# Side-chain chemistry in an antibody Fv against an Achromobacter protein

The target is a surface-adhesin protein E-like domain-containing protein from Achromobacter: MKFQLLVVAALLGSSAHAAGWQYITPDHKAAGQFDVDRTSRYGRFATAWAKFEYATAQTLPRTGKAYDLVLTRFLFDCESGRGGVMQNRMYLRGQEQEVLAIPFDVVRSSMLNGLPAASPIQLLMNTACRRPSQAGEPQIE

The starting binder is an antibody Fv: VH: QITLKESGPTLVKPTQTLTLTCTVSGFDLSRAIINWIRQPPGKALEWLGVILPGFYERYNAAFMSRLTITKDNSKNQVVLTMNNMDPVDTATYYCARNSTKRDQDGIDYWGQGTLVTVSS VL: DIQMTQSPSSLSASVGDRVTITCKASQDIRKFLAWYQQKPGKAPKLLIYDASKRETGVPDRFSGSGYGTDFTFTISSLQPEDIATYFCQQLLSVPYTFGQGTKLEIK

The predicted pose of the binder on its target:
Amino acid sequence: MKFQLLVVAALLGSSAHAAGWQYITPDHKAAGQFDVDRTSRYGRFATAWAKFEYATAQTLPRTGKAYDLVLTRFLFDCESGRGGVMQNRMYLRGQEQEVLAIPFDVVRSSMLNGLPAASPIQLLMNTACRRPSQAGEPQIE
Amino acid sequence: QITLKESGPTLVKPTQTLTLTCTVSGFDLSRAIINWIRQPPGKALEWLGVILPGFYERYNAAFMSRLTITKDNSKNQVVLTMNNMDPVDTATYYCARNSTKRDQDGIDYWGQGTLVTVSS
Amino acid sequence: DIQMTQSPSSLSASVGDRVTITCKASQDIRKFLAWYQQKPGKAPKLLIYDASKRETGVPDRFSGSGYGTDFTFTISSLQPEDIATYFCQQLLSVPYTFGQGTKLEIK
Repeated sequence: MKFQLLVVAALLGSSAHAAGWQYITPDHKAAGQFDVDRTSRYGRFATAWAKFEYATAQTLPRTGKAYDLVLTRFLFDCESGRGGVMQNRMYLRGQEQEVLAIPFDVVRSSMLNGLPAASPIQLLMNTACRRPSQAGEPQIE
Repeated sequence: QITLKESGPTLVKPTQTLTLTCTVSGFDLSRAIINWIRQPPGKALEWLGVILPGFYERYNAAFMSRLTITKDNSKNQVVLTMNNMDPVDTATYYCARNSTKRDQDGIDYWGQGTLVTVSS
Repeated sequence: DIQMTQSPSSLSASVGDRVTITCKASQDIRKFLAWYQQKPGKAPKLLIYDASKRETGVPDRFSGSGYGTDFTFTISSLQPEDIATYFCQQLLSVPYTFGQGTKLEIK
């Protein structure tokens, strides 16, 4: 069983508000929300959290574990304007099923991708990259 | 001293399952990116897949249905399993490490390679 | 998948010659291209990463250039020990495809 975990949220229009931006995937498998208040800046880089909820439970190919919610942490390179996924935390009815993470020092520049122009994830990156920088590196949570 | 070493060499019959073990030393496997790459005789290198920290894996779609990469950080081992072997899978198989530096994208350490022969 | 087209497929040159090998990607890979040297019976050795940067310990006669889709690898003054096959590899996206290789021989 093969596992592919780069979750790509489908993008509709966007609006900025305190609870973050909302969007729906093109195939409606997941409803996604971005949290503009859970953004942090670490020098060149920034992080942000999103939540993806599935109407039908999904199955992790490698372990067979089921999940209906993923908390995704993005890593953004504020210099290049590119981003990728640093963490996924997967839940089934509130119970943690799996944590998949790539530590900050392991993430390669080639793993960070360009974002669609004027997309909600690009707007999230811009918000996170405007945060005042804090010392240290993002740690796996 | 950084080293990677593939088990083998191995002879398998068609339809059998290949298992190769890459044993590493001189670096922390739990923070490393390990690739499997093969080279059929006289042909180009083929990238098979990669395993990252947290048991995150990515595979070449051409092999995805029959290929599994696992690891045991405590044993410094990365294991390739490939089902349903065919004579066209005869190749030298390598395990190889990505550079540990974010702005250096290349595979900086390779195992010596192991020959896998698939024949009746 | 990103196709990597390498040329020429083989090349014969004299000691001291300037040697040029090209690699073309089927789509934009930015700087994420590496060059490897593979001697007979040996694993590949990384020479150039990120299109143009030399790996530690690589002689300065080896160089690379390019961005996007068109990349060039150069040996400024060919030495007898440079007999090998040379490969490019894109590292932008999975599968991390290799070029077909260029076999370099000394006259």

Numbering is sequential along each chain, and binder residues are labelled VH or VL. All structures and effects on binding are computed estimates, not measurements.

## The site

The starting Fv sits over target residues Ile102 to Leu112, a stretch that is largely helix and loop. It offers hydrophobic side chains, serine hydroxyls and exposed backbone. Target Arg44, Arg62, Arg82 and Arg108 add positive charge. Each candidate is compared with the parent sequence, meaning the best design so far.

## VH Arg102Gly + VL Arg30Ser

This pair is predicted to destabilize the complex greatly. In the parent, VH Arg102 in CDR-H3 lies against target Phe45, Phe104 and Arg108 and hydrogen-bonds to the backbone of Phe104, Val107 and Ser109. VL Arg30 bonds to the backbone of target Leu112. The candidate has no reliable pose, and the two effects cannot be separated.

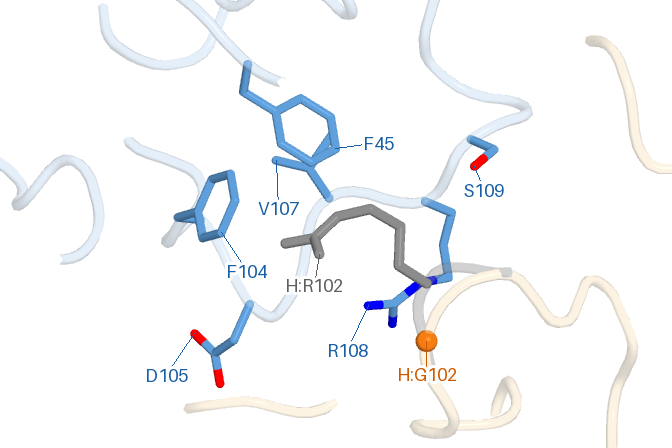
VH Arg102Gly overlaid on the parent pose, with the old side chain gray, the new residue orange and target residues, including Phe45, Phe104 and Arg108, blue. Each close-up shows one of several predicted models, with close polar atoms joined by dashes; the description keeps to bonds found in a majority of the models.

## VH Arg102Ser

Per the model, VH Arg102Ser probably impairs recognition. The binder adopts a different pose, in which serine only grazes target Arg44, Arg108 and Ser109. It is presumably too short to replace arginine's packing and hydrogen bonds.

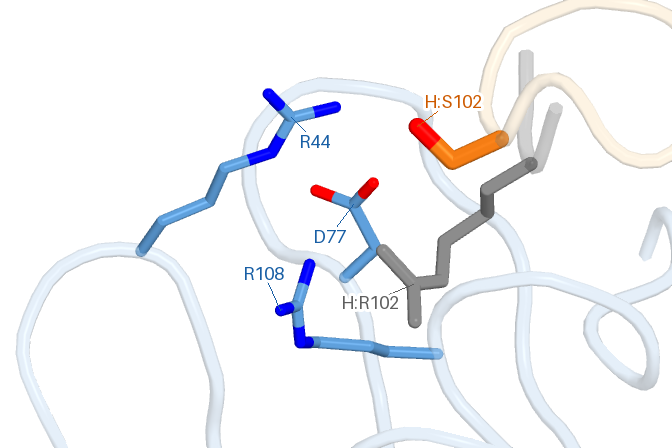
VH Arg102Ser near target Arg44, Asp77 and Arg108, with the parent overlaid on the new pose.

## VH Asp103Asn

With VH Asp103Asn, the binder is predicted to underperform the parent sequence by far. The aspartate forms a salt bridge with target Arg44 and a hydrogen bond to Ser109; the candidate cannot be placed with confidence. Asparagine keeps the size but removes the charge, suggesting that charge matters here.

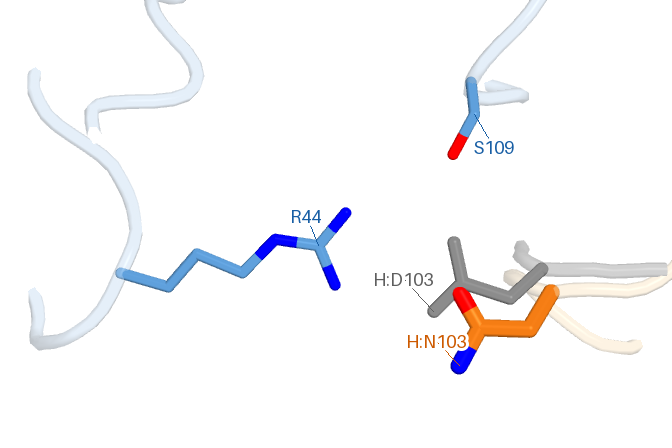
VH Asp103Asn on the parent pose, with target Arg44 and Ser109.

## VH Leu52Tyr + VL Phe32Val

Put simply, this pair is expected to make the binder stick much less tightly. In the parent, VH Leu52 rests against target Ile102, and VL Phe32 against target Ser109 and Ser110. No dependable pose emerges. Crowding at the first position or lost packing at the second could be responsible.

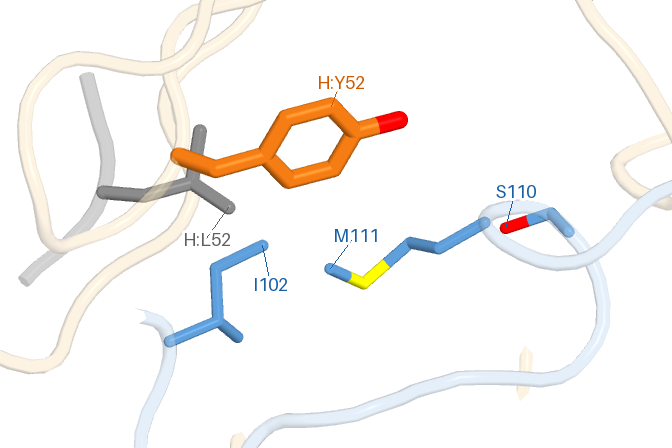
VH Leu52Tyr with target Ile102, Ser110 and Met111.

## VH Arg102Val

The computed outcome of VH Arg102Val is a much less stable complex. Its geometry is uncertain, but valine's short, nonpolar side chain cannot donate arginine's hydrogen bonds to the target backbone.

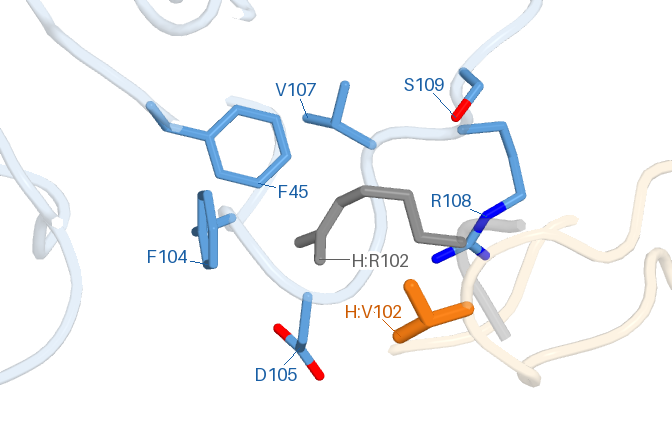
VH Arg102Val on the parent pose, with target Phe104, Val107 and Arg108.

## VH Leu52Phe

According to the model, VH Leu52Phe probably impairs recognition severely. No trustworthy pose results. Both aromatic replacements occur in poor candidates, so the space beside target Ile102 may not accommodate a ring.

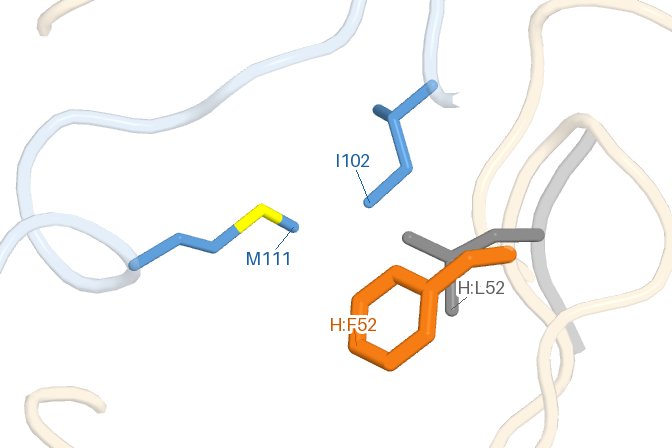
VH Leu52Phe on the parent pose, with target Ile102 and Met111.

## VH Arg102Lys

The VH Arg102Lys candidate is predicted to fall far below the parent sequence. It has no well-defined pose despite keeping the positive charge. The position probably needs arginine's flat guanidinium group, which can bond to several backbone carbonyls at once.

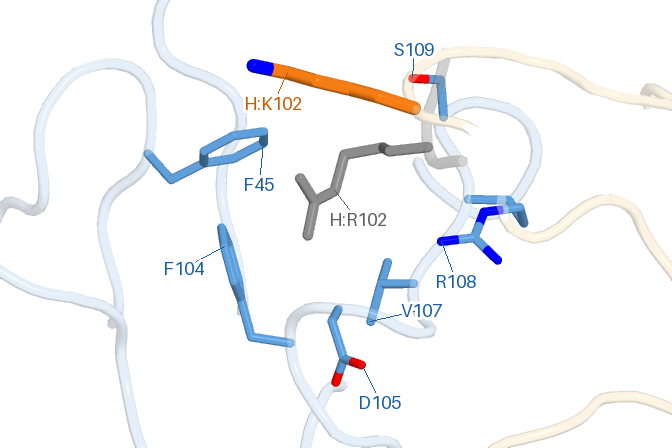
VH Arg102Lys on the parent pose, with target Phe104, Val107 and Ser109.

## VH Gly54Ala + VL Arg30Tyr

These mutations are expected to loosen binding greatly. In the parent, VH Gly54 just brushes target Leu100 and Ala101, while VL Arg30 contacts target Arg82 and Leu112. Tyrosine removes a like-charge pairing with Arg82, but without a credible pose, the contacts cannot explain the loss.

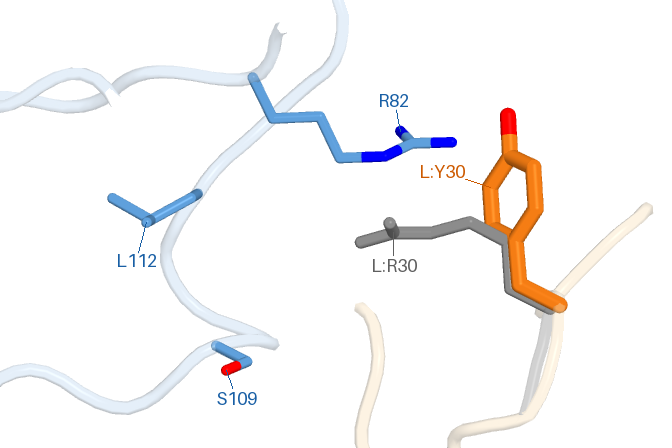
VL Arg30Tyr on the parent pose, with target Arg82, Ser109 and Leu112.

## VH Gly54Trp + VH Asp105Tyr

This combination strongly destabilizes the modelled complex. The parent's VH Asp105 hydrogen-bonds to target Ser110, whereas the candidate's placement is unresolved. Either large ring might crowd the interface.

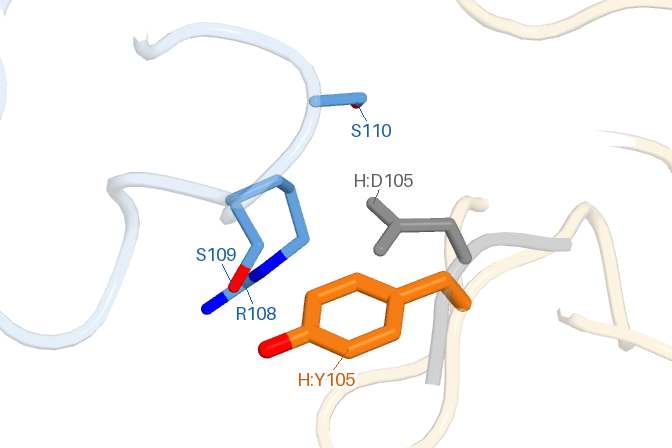
VH Asp105Tyr on the parent pose, with target Arg108, Ser109 and Ser110.

## VH Asp105Asn

Per the model, VH Asp105Asn probably enhances recognition, and this candidate replaces the starting design as the parent sequence. Where aspartate bonds to target Ser110, asparagine bonds to Arg82, Ser109 and the Ser110 backbone. An amide both donates and accepts hydrogen bonds, which plausibly suits these partners.

The pose also shifts. VH Ile33 moves from target Val106 to Met111, VH Arg31 picks up target Val106, and VH Glu57 loses its salt bridge with target Arg62.

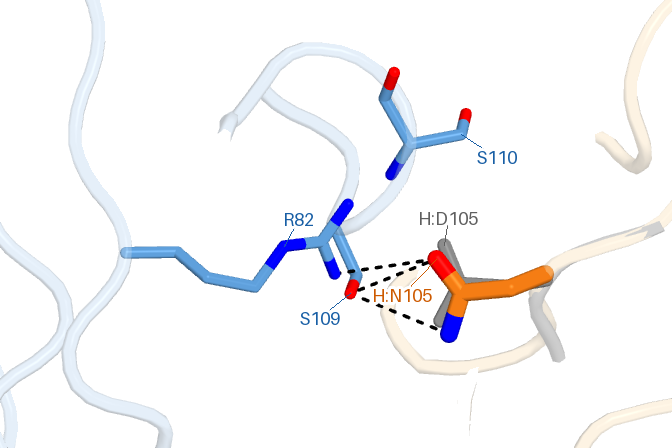
VH Asp105Asn near target Arg82, Ser109 and Ser110, with the previous parent overlaid on the new pose.

## VL Tyr96Thr

With VL Tyr96Thr, the binder is predicted to underperform its new parent by a wide margin. This CDR-L3 tyrosine hydrogen-bonds to target Asn113. Threonine makes no persistent target contact, probably for lack of reach.

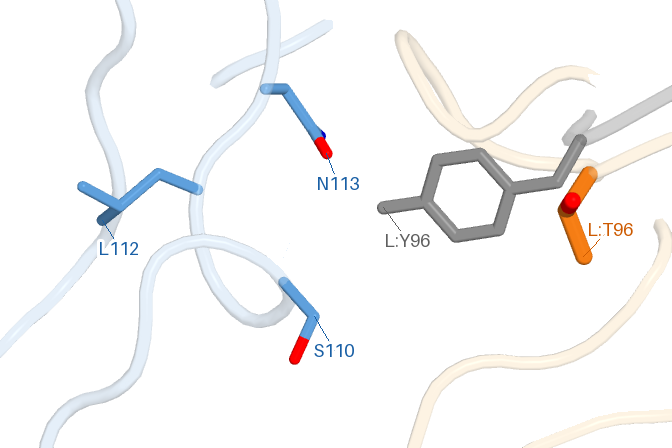
VL Tyr96Thr with target Ser110, Leu112 and Asn113.

## VH Ile33Val + VL Phe32Tyr

Together, these mutations are expected to make the binder stick more tightly, and both are carried forward. VH Val33 keeps isoleucine's contact with target Met111, and VL Tyr32 lies against target Arg82, as phenylalanine does in the parent. Some packing disappears elsewhere, including that of VH Arg102 against target Phe104. The contacts do not explain the gain, and neither mutation can take sole credit.

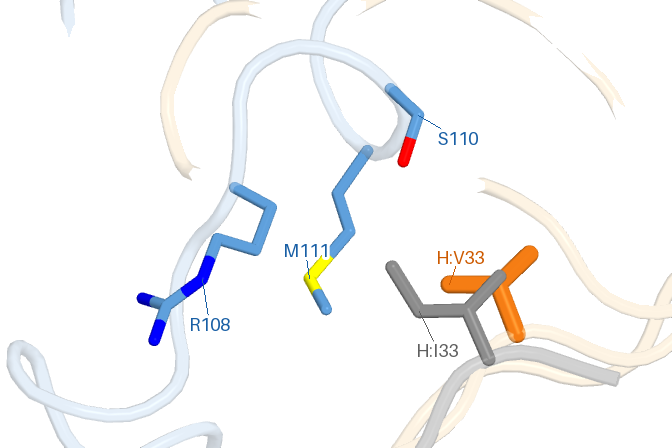
VH Ile33Val with target Arg108, Ser110 and Met111.

## VL Leu92Val

The predicted outcome of VL Leu92Val is a greatly destabilized complex. Leucine sits against target Gly114, and their backbones share a hydrogen bond. With valine, the pose shifts and the residue merely skims target Ser110. A shorter, beta-branched side chain may fail to hold CDR-L3 in place.

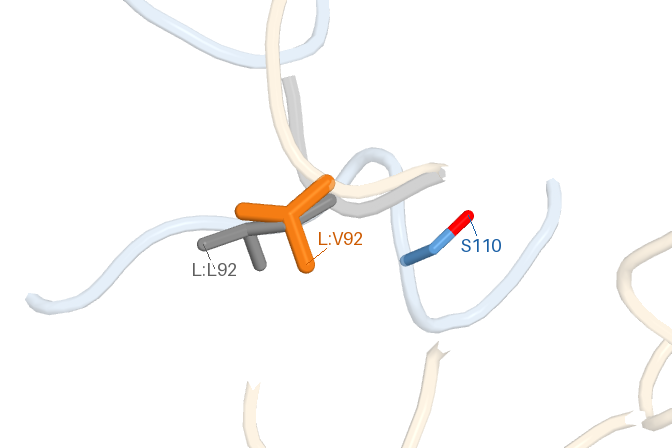
VL Leu92Val near target Ser110, with the parent overlaid on the new pose.

## VH Thr100Gln

In the model, VH Thr100Gln probably leaves recognition about the same, so the parent sequence stays. Both residues bond to target Arg108 through their own backbone, which may explain the tolerance.

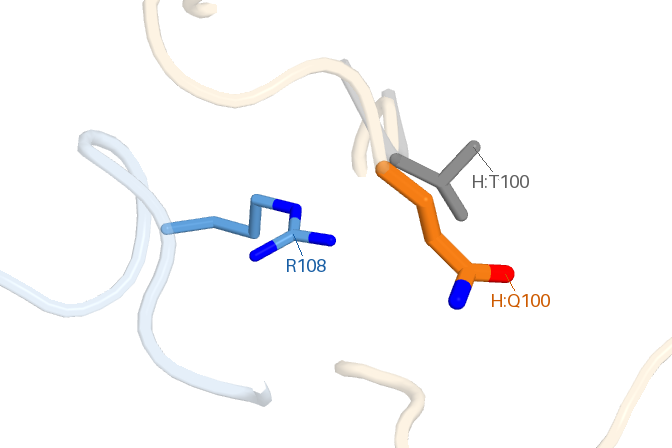
VH Thr100Gln with target Arg108.

## VH Phe55Asp

The VH Phe55Asp candidate is predicted to underperform the parent sequence. Phenylalanine leans on target Arg62, whereas aspartate scarcely meets it, and VH Pro53 loses its packing against target Ile102. An opposite charge does not guarantee a salt bridge; this arginine seems better served by a ring.

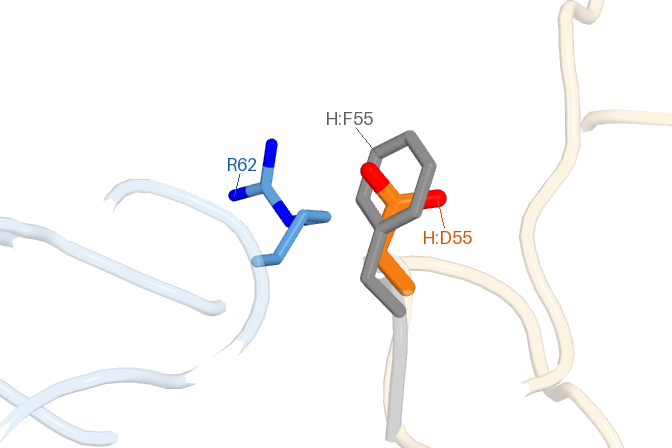
VH Phe55Asp with target Arg62.

## VL Leu92Trp

Put simply, VL Leu92Trp is expected to tighten binding, and it is kept. Tryptophan preserves the contacts with target Gly114, adds packing against target Arg82 and bonds to that arginine through its own backbone. VL Ser93 also gains contact with target Asn113. The broad indole plausibly covers surface that leucine fills only partly and valine misses.

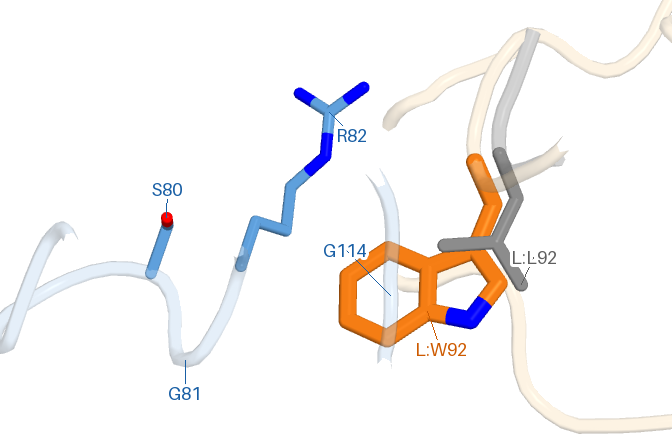
VL Leu92Trp with target Ser80, Gly81, Arg82 and Gly114.

## VH Ile33Val + VH Asp105Asn + VL Phe32Tyr + VL Leu92Trp

The best design combines these mutations: VH: QITLKESGPTLVKPTQTLTLTCTVSGFDLSRAVINWIRQPPGKALEWLGVILPGFYERYNAAFMSRLTITKDNSKNQVVLTMNNMDPVDTATYYCARNSTKRDQNGIDYWGQGTLVTVSS VL: DIQMTQSPSSLSASVGDRVTITCKASQDIRKYLAWYQQKPGKAPKLLIYDASKRETGVPDRFSGSGYGTDFTFTISSLQPEDIATYFCQQLWSVPYTFGQGTKLEIK

It is predicted to be far better than the starting design, and its interface is modelled with confidence.

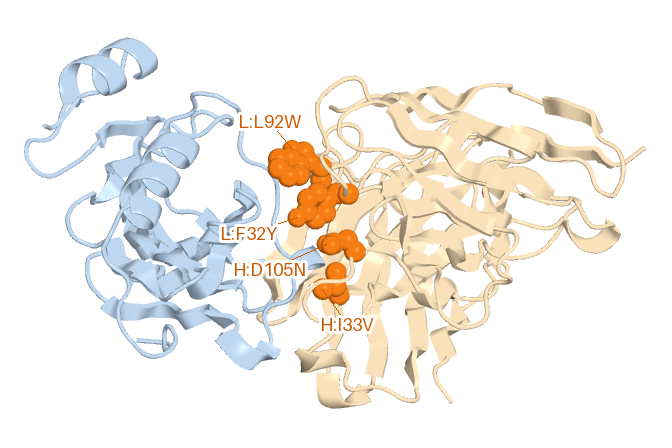
The whole final complex, with the target pale blue, the binder pale orange and side chains that differ from the start as orange spheres.

## What this target wants

In CDR-H3, the predictions favor VH Arg102 for bonding to the target backbone, negatively charged VH Asp103 opposite target Arg44, and the neutral amide of VH Asn105 among target Arg82, Ser109 and Ser110. The same acid-to-amide mutation has opposite effects at VH positions 103 and 105, so each aspartate must be judged by its partners.

Around this polar core, they favor aromatics: VL Trp92 at target Arg82 and Gly114, VL Tyr96 at target Asn113, and VH Phe55 at target Arg62. Aliphatic VH Val33 and VH Leu52 cover target Met111, although VH Val33 and VL Tyr32 are supported only as a pair.

The predictions argue against replacing VH Arg102, even with lysine, neutralizing VH Asp103, putting a ring at VH position 52 or aspartate at VH position 55, and shortening the side chains at VL positions 92 and 96.